Scientist: The target is methionine aminopeptidase from Borreliaceae: MTKLRLKSKDEIKKIKASASLLALTLLEVERNIVPGISTKELDLIAYDFIIKNRAKPAFKGYRGFKGTICASVNEEVIHGIPGKRKLADGDIVSIDCGVILDGFYSDMAKTFKVGNVDSSIDKLLEVTNASLYKGIAEMKVGNRILNISKAIEDYIKPFGFGIVREYTGHGVGFELHEEPSVPNYYAPFFKNIRIQEGMVLAIEPMVNLRGHKVSIKSDGWTVFASDLSYSAHFEHTVAVVDGLPLILSEV

The starting minibinder is: MKEEVKKIFEKYGFDDESFEEIYESAKRLVNLIIALDNPFGGVNDEYLEELLDEFEEKAKDNPALAKEVFKVLKKYIKEAEKREKE

Backbone model:
């Protein structure tokens, strides 16, 4: 466990290099998401791209995780293990990946449609992604961590979707996981530290179409919605620069 | 673990619906405790207290039942921790 570690402008530039490569990695994966592709094939595509660009996959080997990416399909929320499962028209897949470049970590996730999905699933993806940007907008000096959490929750609440409670965003940059935790919903008893210059956070709403409850599969990794509703996951690595949020995980 | 817990509920005369509700609460608690030892993707440890309160509320009228269920849960947490470290 690390204490809060603020990053210098030079360190943020290095984290941005890592995060920009990661955004390109997710674009490469996205180009290959078609009916019939396996999640293992997507994993190999991400691996090859990262290695070709002289970086390291942050997830591979972490606590025994085998994949370069997490590939979480439909009702699976996070930590899906890449394997033989082939994607089909109407599926969604959440791709989560981390990159280490020159010793600096980044973390990013997006949920992609496979072919055509129901309009309710389109809405889930739209709302979850928009809630991430509502949260990012609150990541500024003068605010506290739970301003992010409340903005995410307040945006999602009118749609009736379930916000996953068991997992949070986190600090990132020197390591994959750093202080602080960044919850996706507000509770008055959560730690609520000030947002400071040089903070770098992974902000990552995880949202189920119906209820918030989740379960873990027998593989010990894959988290899924307990009511088997589809789940969306969107994540950016974001820094505070000159008092304002700067998204790092973009091209 | 489910069948061990179900036998405890049958001993105290609870129906299948009550069993399913309390068991699912207990399972979520166990899963979160195990996940705290393997923080891949960030775990909400402050939510753990909410899950404990929920379980206590559902079992409040039967402290002997709650005690027996906790004993089974502790066993499975310990077993899961061993498997993760192998």
């Amino acid at each position: 466990m690390t204490k809060l570690r603020l990053k210098s402008k030079d360190e943020i530039k290095k984290i941005k290099a890592s995060a920009s490569l990661l955004a390109l990695t997710l674009l490469e994966v996205e180009r290959n998401i078609v009916p019939g592709i396996s999640t293992k094939e997507l994993d190999l595509i991400a691996y090859d791209f990262i290695i070709k660009n002289r970086a390291k996959p942050a997830f591979k080997g972490y606590r025994g995780f085998k994949g370069t990416i997490c590939a979480s399909v439909n009702e699976e929320v996070i930590h899906g293990i890449p394997g033989k499962r082939k994607l089909a028209d109407g599926d969604i897949v959440s791709i989560d990946c981390g990159v280490i470049l020159d010793g600096f970590y980044s973390d990013m996730a997006k949920t992609f449609k496979v072919g055509n999905v129901d309009s309710s699933i389109d809405k889930l993806l739209e709302v979850t992604n928009a809630s991430l940007y509502k949260g990012i907008a609150e990541m500024k000096v003068g605010n506290r961590i739970l301003n992010i959490s409340k903005a995410i929750e307040d945006y999602i609440k009118p749609f009736g979707f379930g916000i996953v409670r068991e997992y949070t965003g986190h600090g990132v940059g020197f390591e994959l996981h750093e202080e602080p935790s960044v919850p996706n919903y507000y509770a008055p008893f959560f730690k609520n530290i000030r947002i400071q210059e040089g903070m770098v956070l992974a902000i990552e709403p995880m949202v189920n179409l119906r209820g918030h409850k989740v379960s873990i599969k027998s593989d010990g990794w894959t988290v899924f919605a307990s009511d088997l509703s589809y789940s969306a996951h969107f994540e950016h690595t974001v820094a505070v620069v000159d008092g304002l949020p700067l998204i790092l995980s973009e091209v | 673990m489910k069948e061990e817990v179900k036998k405890i509920f049958e001993k105290y005369g609870f129906d299948d619906e009550s069993f399913e509700e309390i068991y699912e609460s207990a399972k979520r608690l166990v899963n979160l405790i195990i996940a705290l030892d393997n923080p891949f993707g960030g775990v909400n440890d402050e939510y753990l207290e909410e899950l404990l309160d929920e379980f206590e509320e559902k079992a409040k009228d039967n402290p002997a039942l709650a005690k027996e269920v906790f004993k089974v849960l502790k066993k499975y947490i310990k077993e899961a921790e061993k498997r993760e470290k192998e």

Colleague: The structures and effects on binding all come from a prediction model, so they are presumably sensible guesses rather than measurements.

Scientist: The first round is Pro39Ile, in a loop of the binder. What happens?

Colleague: It is predicted to bind worse. Neither version has a reliable placement on the target, so there are no trustworthy contacts to explain why. The starting design stays.

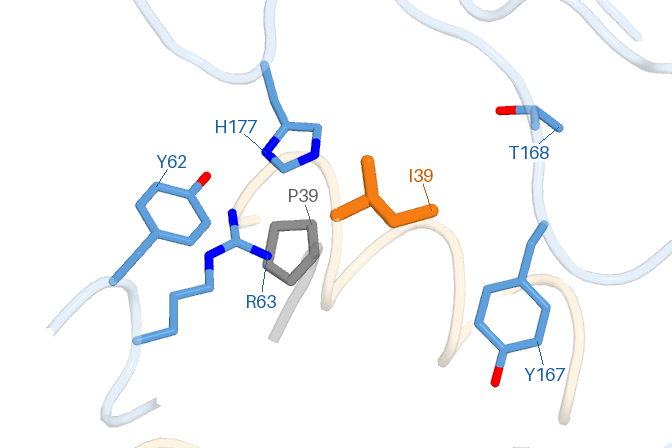
Pro39Ile near target Tyr62, Arg63 and Tyr167, with the old side chain gray, the new one orange and target residues blue. These views use one predicted model apiece and draw its polar contacts as dashes; only those that persist from model to model count as bonds in the text.

Scientist: What about Phe40Leu, next along the loop?

Colleague: That is predicted to be tolerated, with no real gain, so it is not kept. Leucine preserves the hydrophobic character, but with both binding modes uncertain, this says little about whether it can replace the ring in a formed interface.

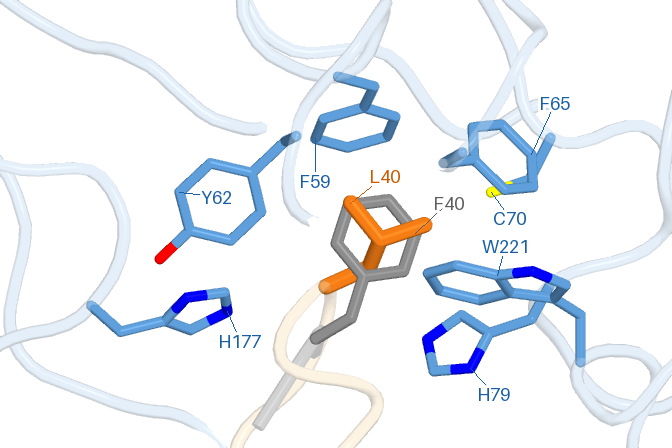
Phe40Leu with target Phe59, Tyr62, Phe65 and Trp221.

Scientist: And Tyr47Gln, in the binder's third helix?

Colleague: The prediction is that it is damaging. An aromatic ring gives way to a flexible amide, but neither design docks convincingly, so I cannot point to a lost contact.

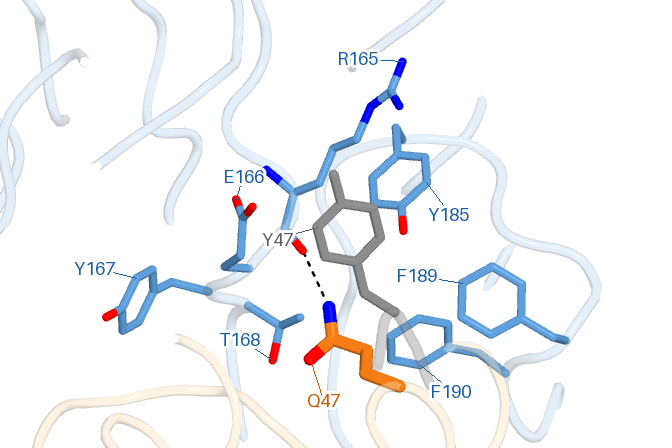
Tyr47Gln with target Arg165, Glu166 and Tyr185.

Scientist: What does Leu32Gly do in the second helix?

Colleague: It is expected to bind worse than the start. The binder's position remains unclear, though glycine generally destabilizes helices, which could contribute.

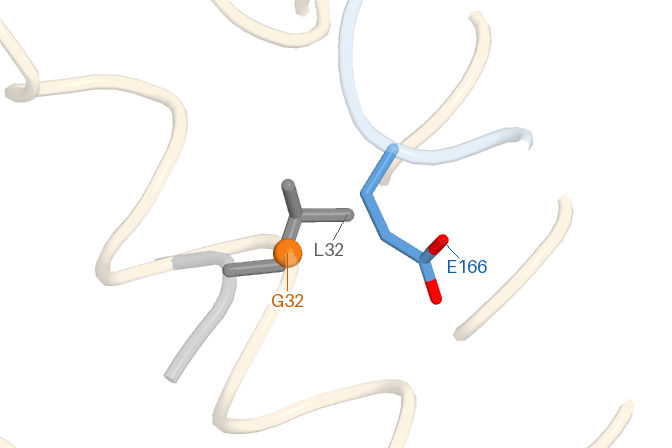
Leu32Gly with target Glu166.

Scientist: Back in the loop, how does Phe40Gln fare?

Colleague: Worse binding is predicted. Again there is no dependable pose, but since leucine is tolerated here and polar glutamine is not, the position may need a hydrophobic side chain.

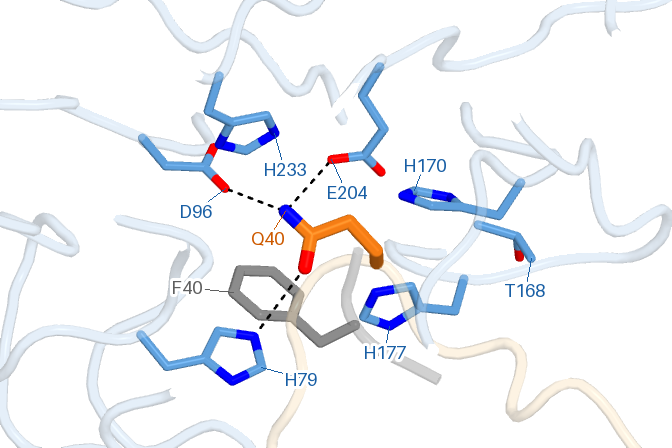
Phe40Gln, with the old binder laid onto the new pose, near target His79, His170 and His177.

Scientist: What comes of Pro39Gly?

Colleague: This mutation is predicted to be advantageous and gives the best design so far. The binder now takes a defined position, although its Gly39 only grazes target Tyr62 and Arg63. Isoleucine also removes the proline without helping, so the benefit probably comes from glycine's small size or the backbone angles it allows.

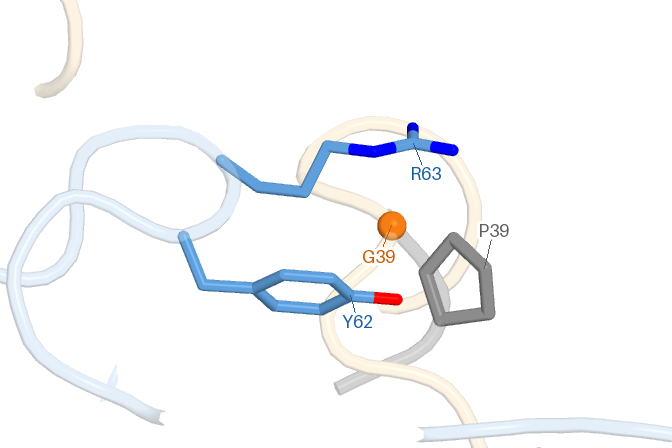
Pro39Gly with target Tyr62 and Arg63.

Scientist: With Gly39 carried forward, what about Phe40Glu?

Colleague: It is predicted to bind far worse. Binder Phe40 nestles among target Phe59, Tyr62, Phe65, Cys70, His79 and Trp221, while its backbone hydrogen-bonds to target His177. With glutamate, the defined pose is gone. Burying a charge in this largely aromatic pocket is probably costly.

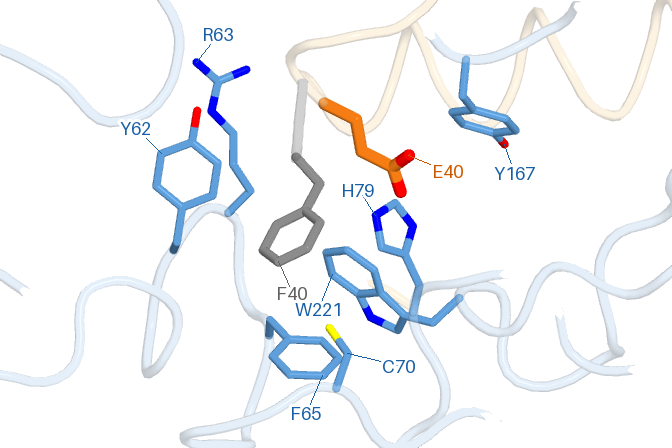
Phe40Glu with target Tyr62, Phe65, His79 and Trp221.

Scientist: How does Asn38Arg do, at the end of the binder's second helix?

Colleague: Much better binding is predicted, making this the best design so far. Asparagine rests against target Trp221; arginine keeps that contact and adds a hydrogen bond to the backbone of target Gly220, plausibly thanks to its longer reach. Elsewhere, binder Phe40 gains contact with target Arg63, and binder Glu46 with target Lys191. The bond to target His177 moves from the backbone of binder Phe40 to that of Gly41, so some benefit may come from the loop resettling.

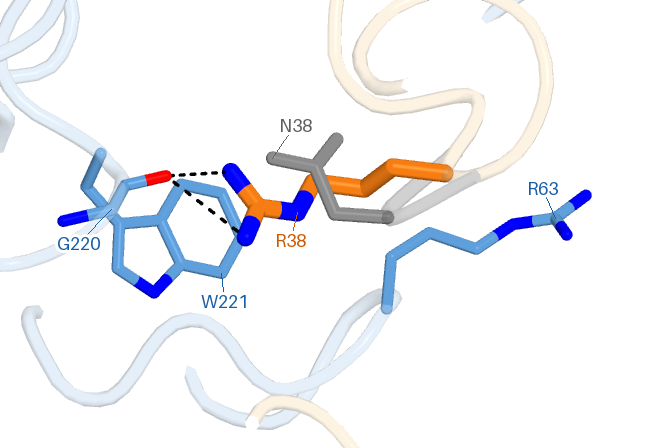
Asn38Arg with target Arg63, Gly220 and Trp221.

Scientist: The next round adds Tyr47Asn to that design. What is the result?

Colleague: It is predicted to be severely damaging. Binder Tyr47 lies against target Arg165 and Glu166, and with asparagine the binder can no longer be placed reliably. The broad ring probably covers those side chains in a way a short amide cannot.

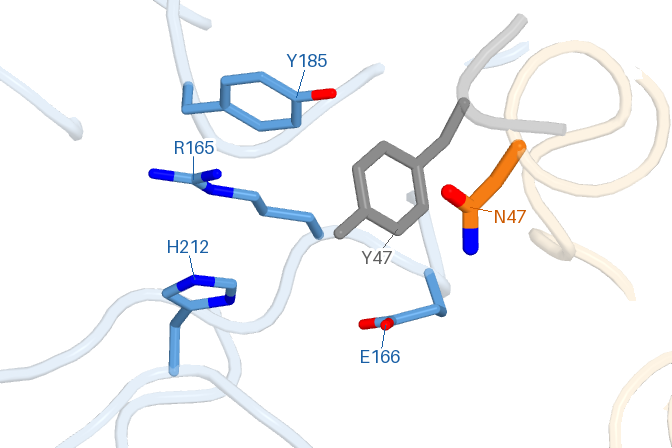
Tyr47Asn with target Arg165, Glu166, Tyr185 and His212.

Scientist: And Lys27Arg, in the second helix?

Colleague: Predicted binding is essentially unchanged. Lysine only brushes target Ser215, whereas arginine hydrogen-bonds to it and to the backbone of target Val214. Those bonds may merely replace ones made with water. The binder keeps Lys27.

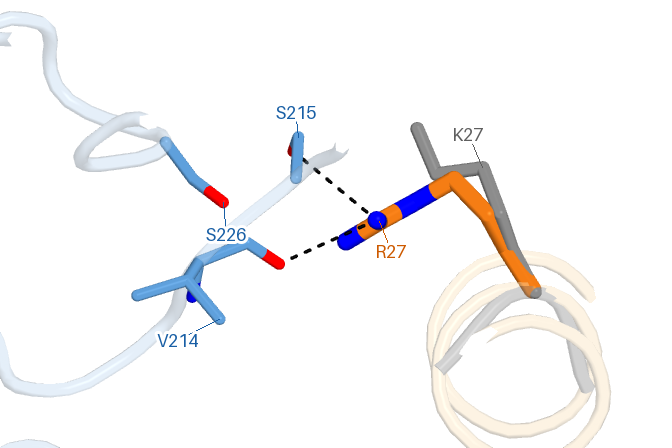
Lys27Arg with target Val214, Ser215 and Ser226.

Scientist: What happens with Gly41Tyr in the loop?

Colleague: That design is expected to bind much worse. Binder Gly41 makes the backbone hydrogen bond to target His177, and the tyrosine version finds no convincing pose. There may be no room for a side chain, or the loop may need a shape that favors glycine.

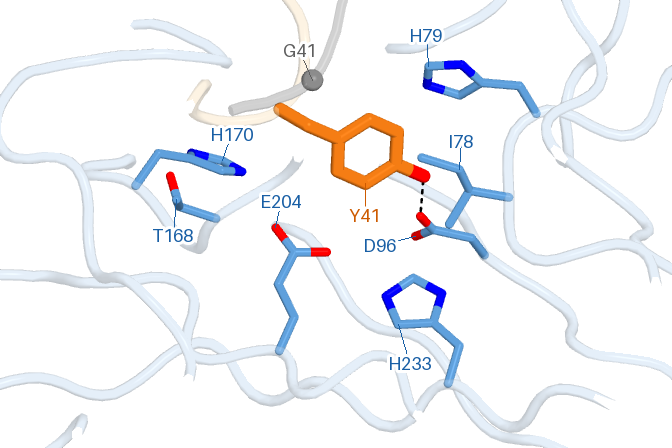
Gly41Tyr with target His79, Asp96, His170 and Glu204.

Scientist: How about Glu46Asp, in the third helix?

Colleague: It is predicted to be tolerated, without an advantage, so Glu46 stays. Both side chains touch target Phe190 and hydrogen-bond to the backbone of target Lys191. The shorter aspartate gives up packing against Lys191, which suggests that this packing contributes little.

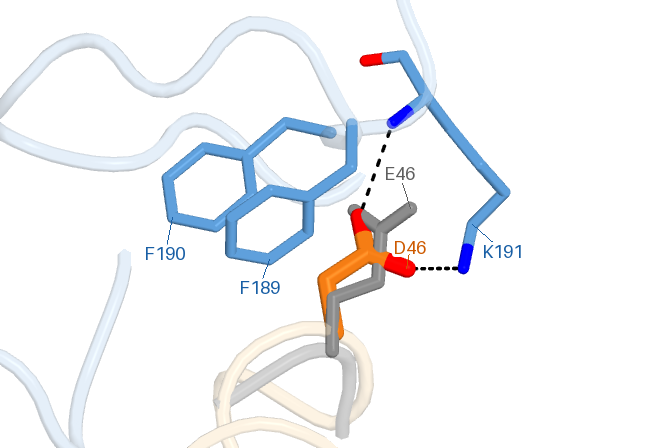
Glu46Asp with target Phe189, Phe190 and Lys191.

Scientist: One turn along that helix, what does Glu50Met do?

Colleague: The mutation is predicted to be highly damaging. Either residue sits against target Phe189. Binder Gly39 and Gly42 gain backbone hydrogen bonds to target Arg63 and Thr168, respectively, and binder Glu46 meets target Phe189. Meanwhile, binder Arg28 loses contact with target Lys213, binder Phe40 with target Arg63, and binder Gly41 its bond to target His177. This mixed exchange does not clearly explain so large a drop.

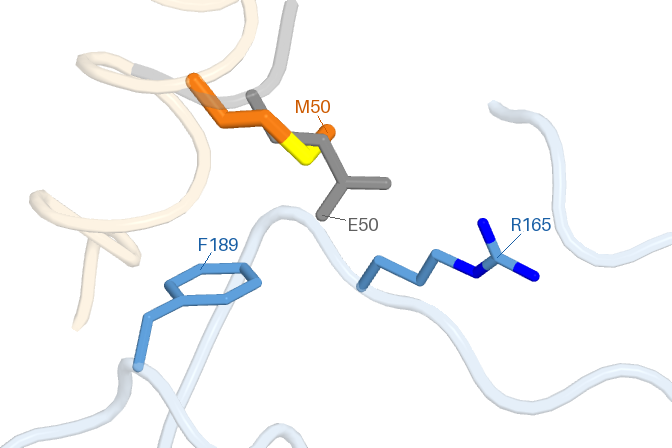
Glu50Met with target Arg165 and Phe189.

Scientist: What is the outcome for Phe40Ser?

Colleague: Far worse binding is predicted. The phenylalanine fills the target's aromatic pocket and also touches its Arg63, while serine leaves the binder without a settled position. Serine is uncharged, so together with glutamine and glutamate it suggests that losing hydrophobic bulk is the common problem.

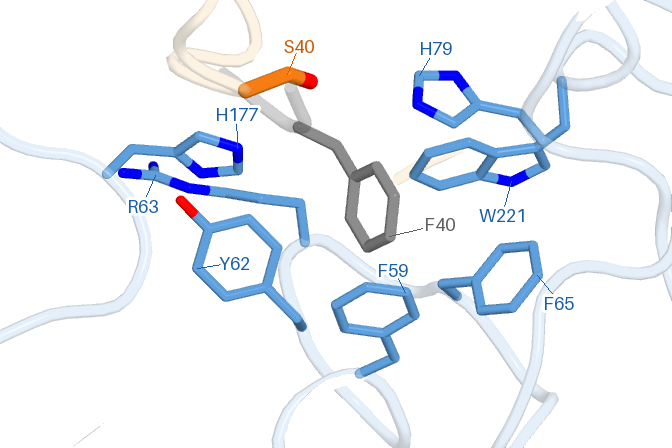
Phe40Ser with target Phe59, Tyr62, Arg63, Phe65 and Trp221.

Scientist: And Lys2Met, in the binder's first helix?

Colleague: It is predicted to bind better and becomes the best design so far. Neither residue makes lasting contact with the target, so the contacts do not explain the gain. An effect on the binder's own helix is possible.

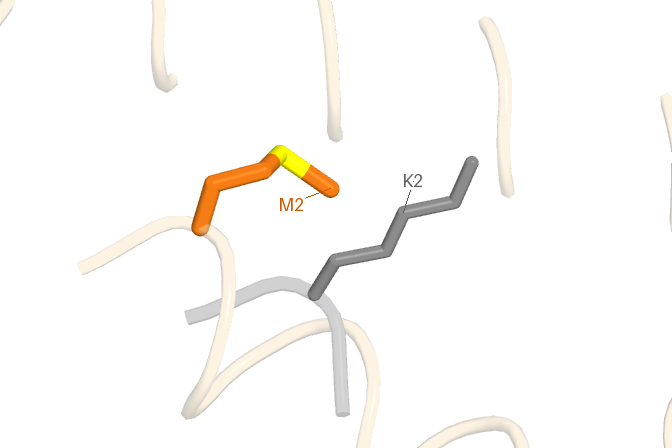
Lys2Met, with the old binder laid onto the new pose and no target residue close enough to draw.

Scientist: With Met2 in place, how does Gly41Ala fare?

Colleague: It is predicted to be very damaging, and is not kept. Alanine touches target Tyr167 but lacks glycine's backbone bond to target His177. Binder Ile34 gains contact with target Ile216, yet binder Arg38 and Phe40 lose their interactions with target Arg63, and binder Val43 leaves target Tyr167. Since both a methyl group and a tyrosine ring do harm, the loop probably needs glycine here to sit closely.

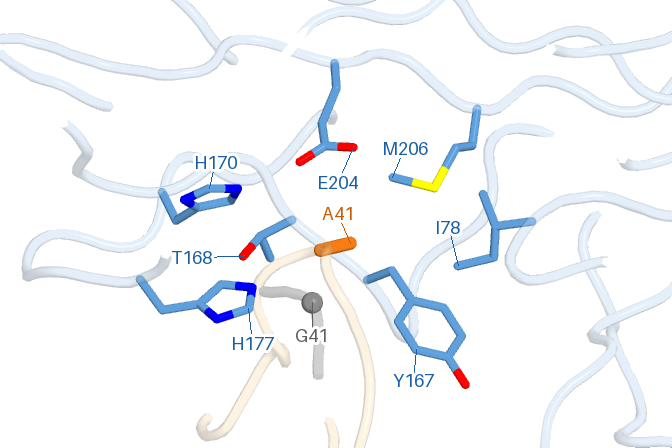
Gly41Ala with target Tyr167, Thr168, His170 and His177.

Scientist: Which design is best overall?

Colleague: The one carrying Lys2Met, Asn38Arg and Pro39Gly, which has a confidently modelled interface and is predicted to bind far better than the start. Its sequence is: MMEEVKKIFEKYGFDDESFEEIYESAKRLVNLIIALDRGFGGVNDEYLEELLDEFEEKAKDNPALAKEVFKVLKKYIKEAEKREKE

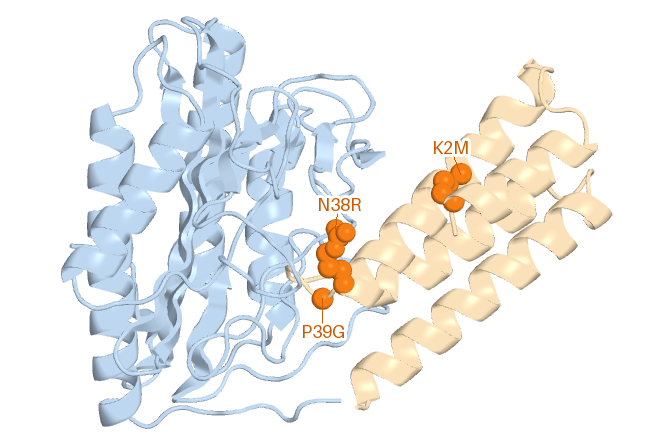
The final complex, with the target pale blue, the binder pale orange and side chains that differ from the start as orange spheres.

Scientist: So what does this target want from a binder?

Colleague: The predictions favor a glycine-rich loop that presents a large hydrophobic side chain, binder Phe40, to the pocket around target Phe59, Tyr62, Phe65 and Trp221. They favor glycine on both sides, at 39 and 41, and arginine at 38 to reach the target's Gly220 backbone. An aromatic residue, binder Tyr47, suits target Arg165 and Glu166, while either acidic side chain serves at 46.

Other modelled contacts are untested by mutation: binder Gly42 pairs with the backbone of target Thr168, and binder Asn44 hydrogen-bonds to target Arg165, Glu166 and Tyr185. Binder Ala35 and Val43 offer nonpolar surfaces to target Tyr167.

On the binder, the predictions argue against polar replacements at 40, side chains at 41, amides at 47, proline or isoleucine at 39, and glycine in place of Leu32, which touches target Glu166. They also prefer glutamate to methionine at 50, and methionine to lysine at 2, for reasons the contacts leave open.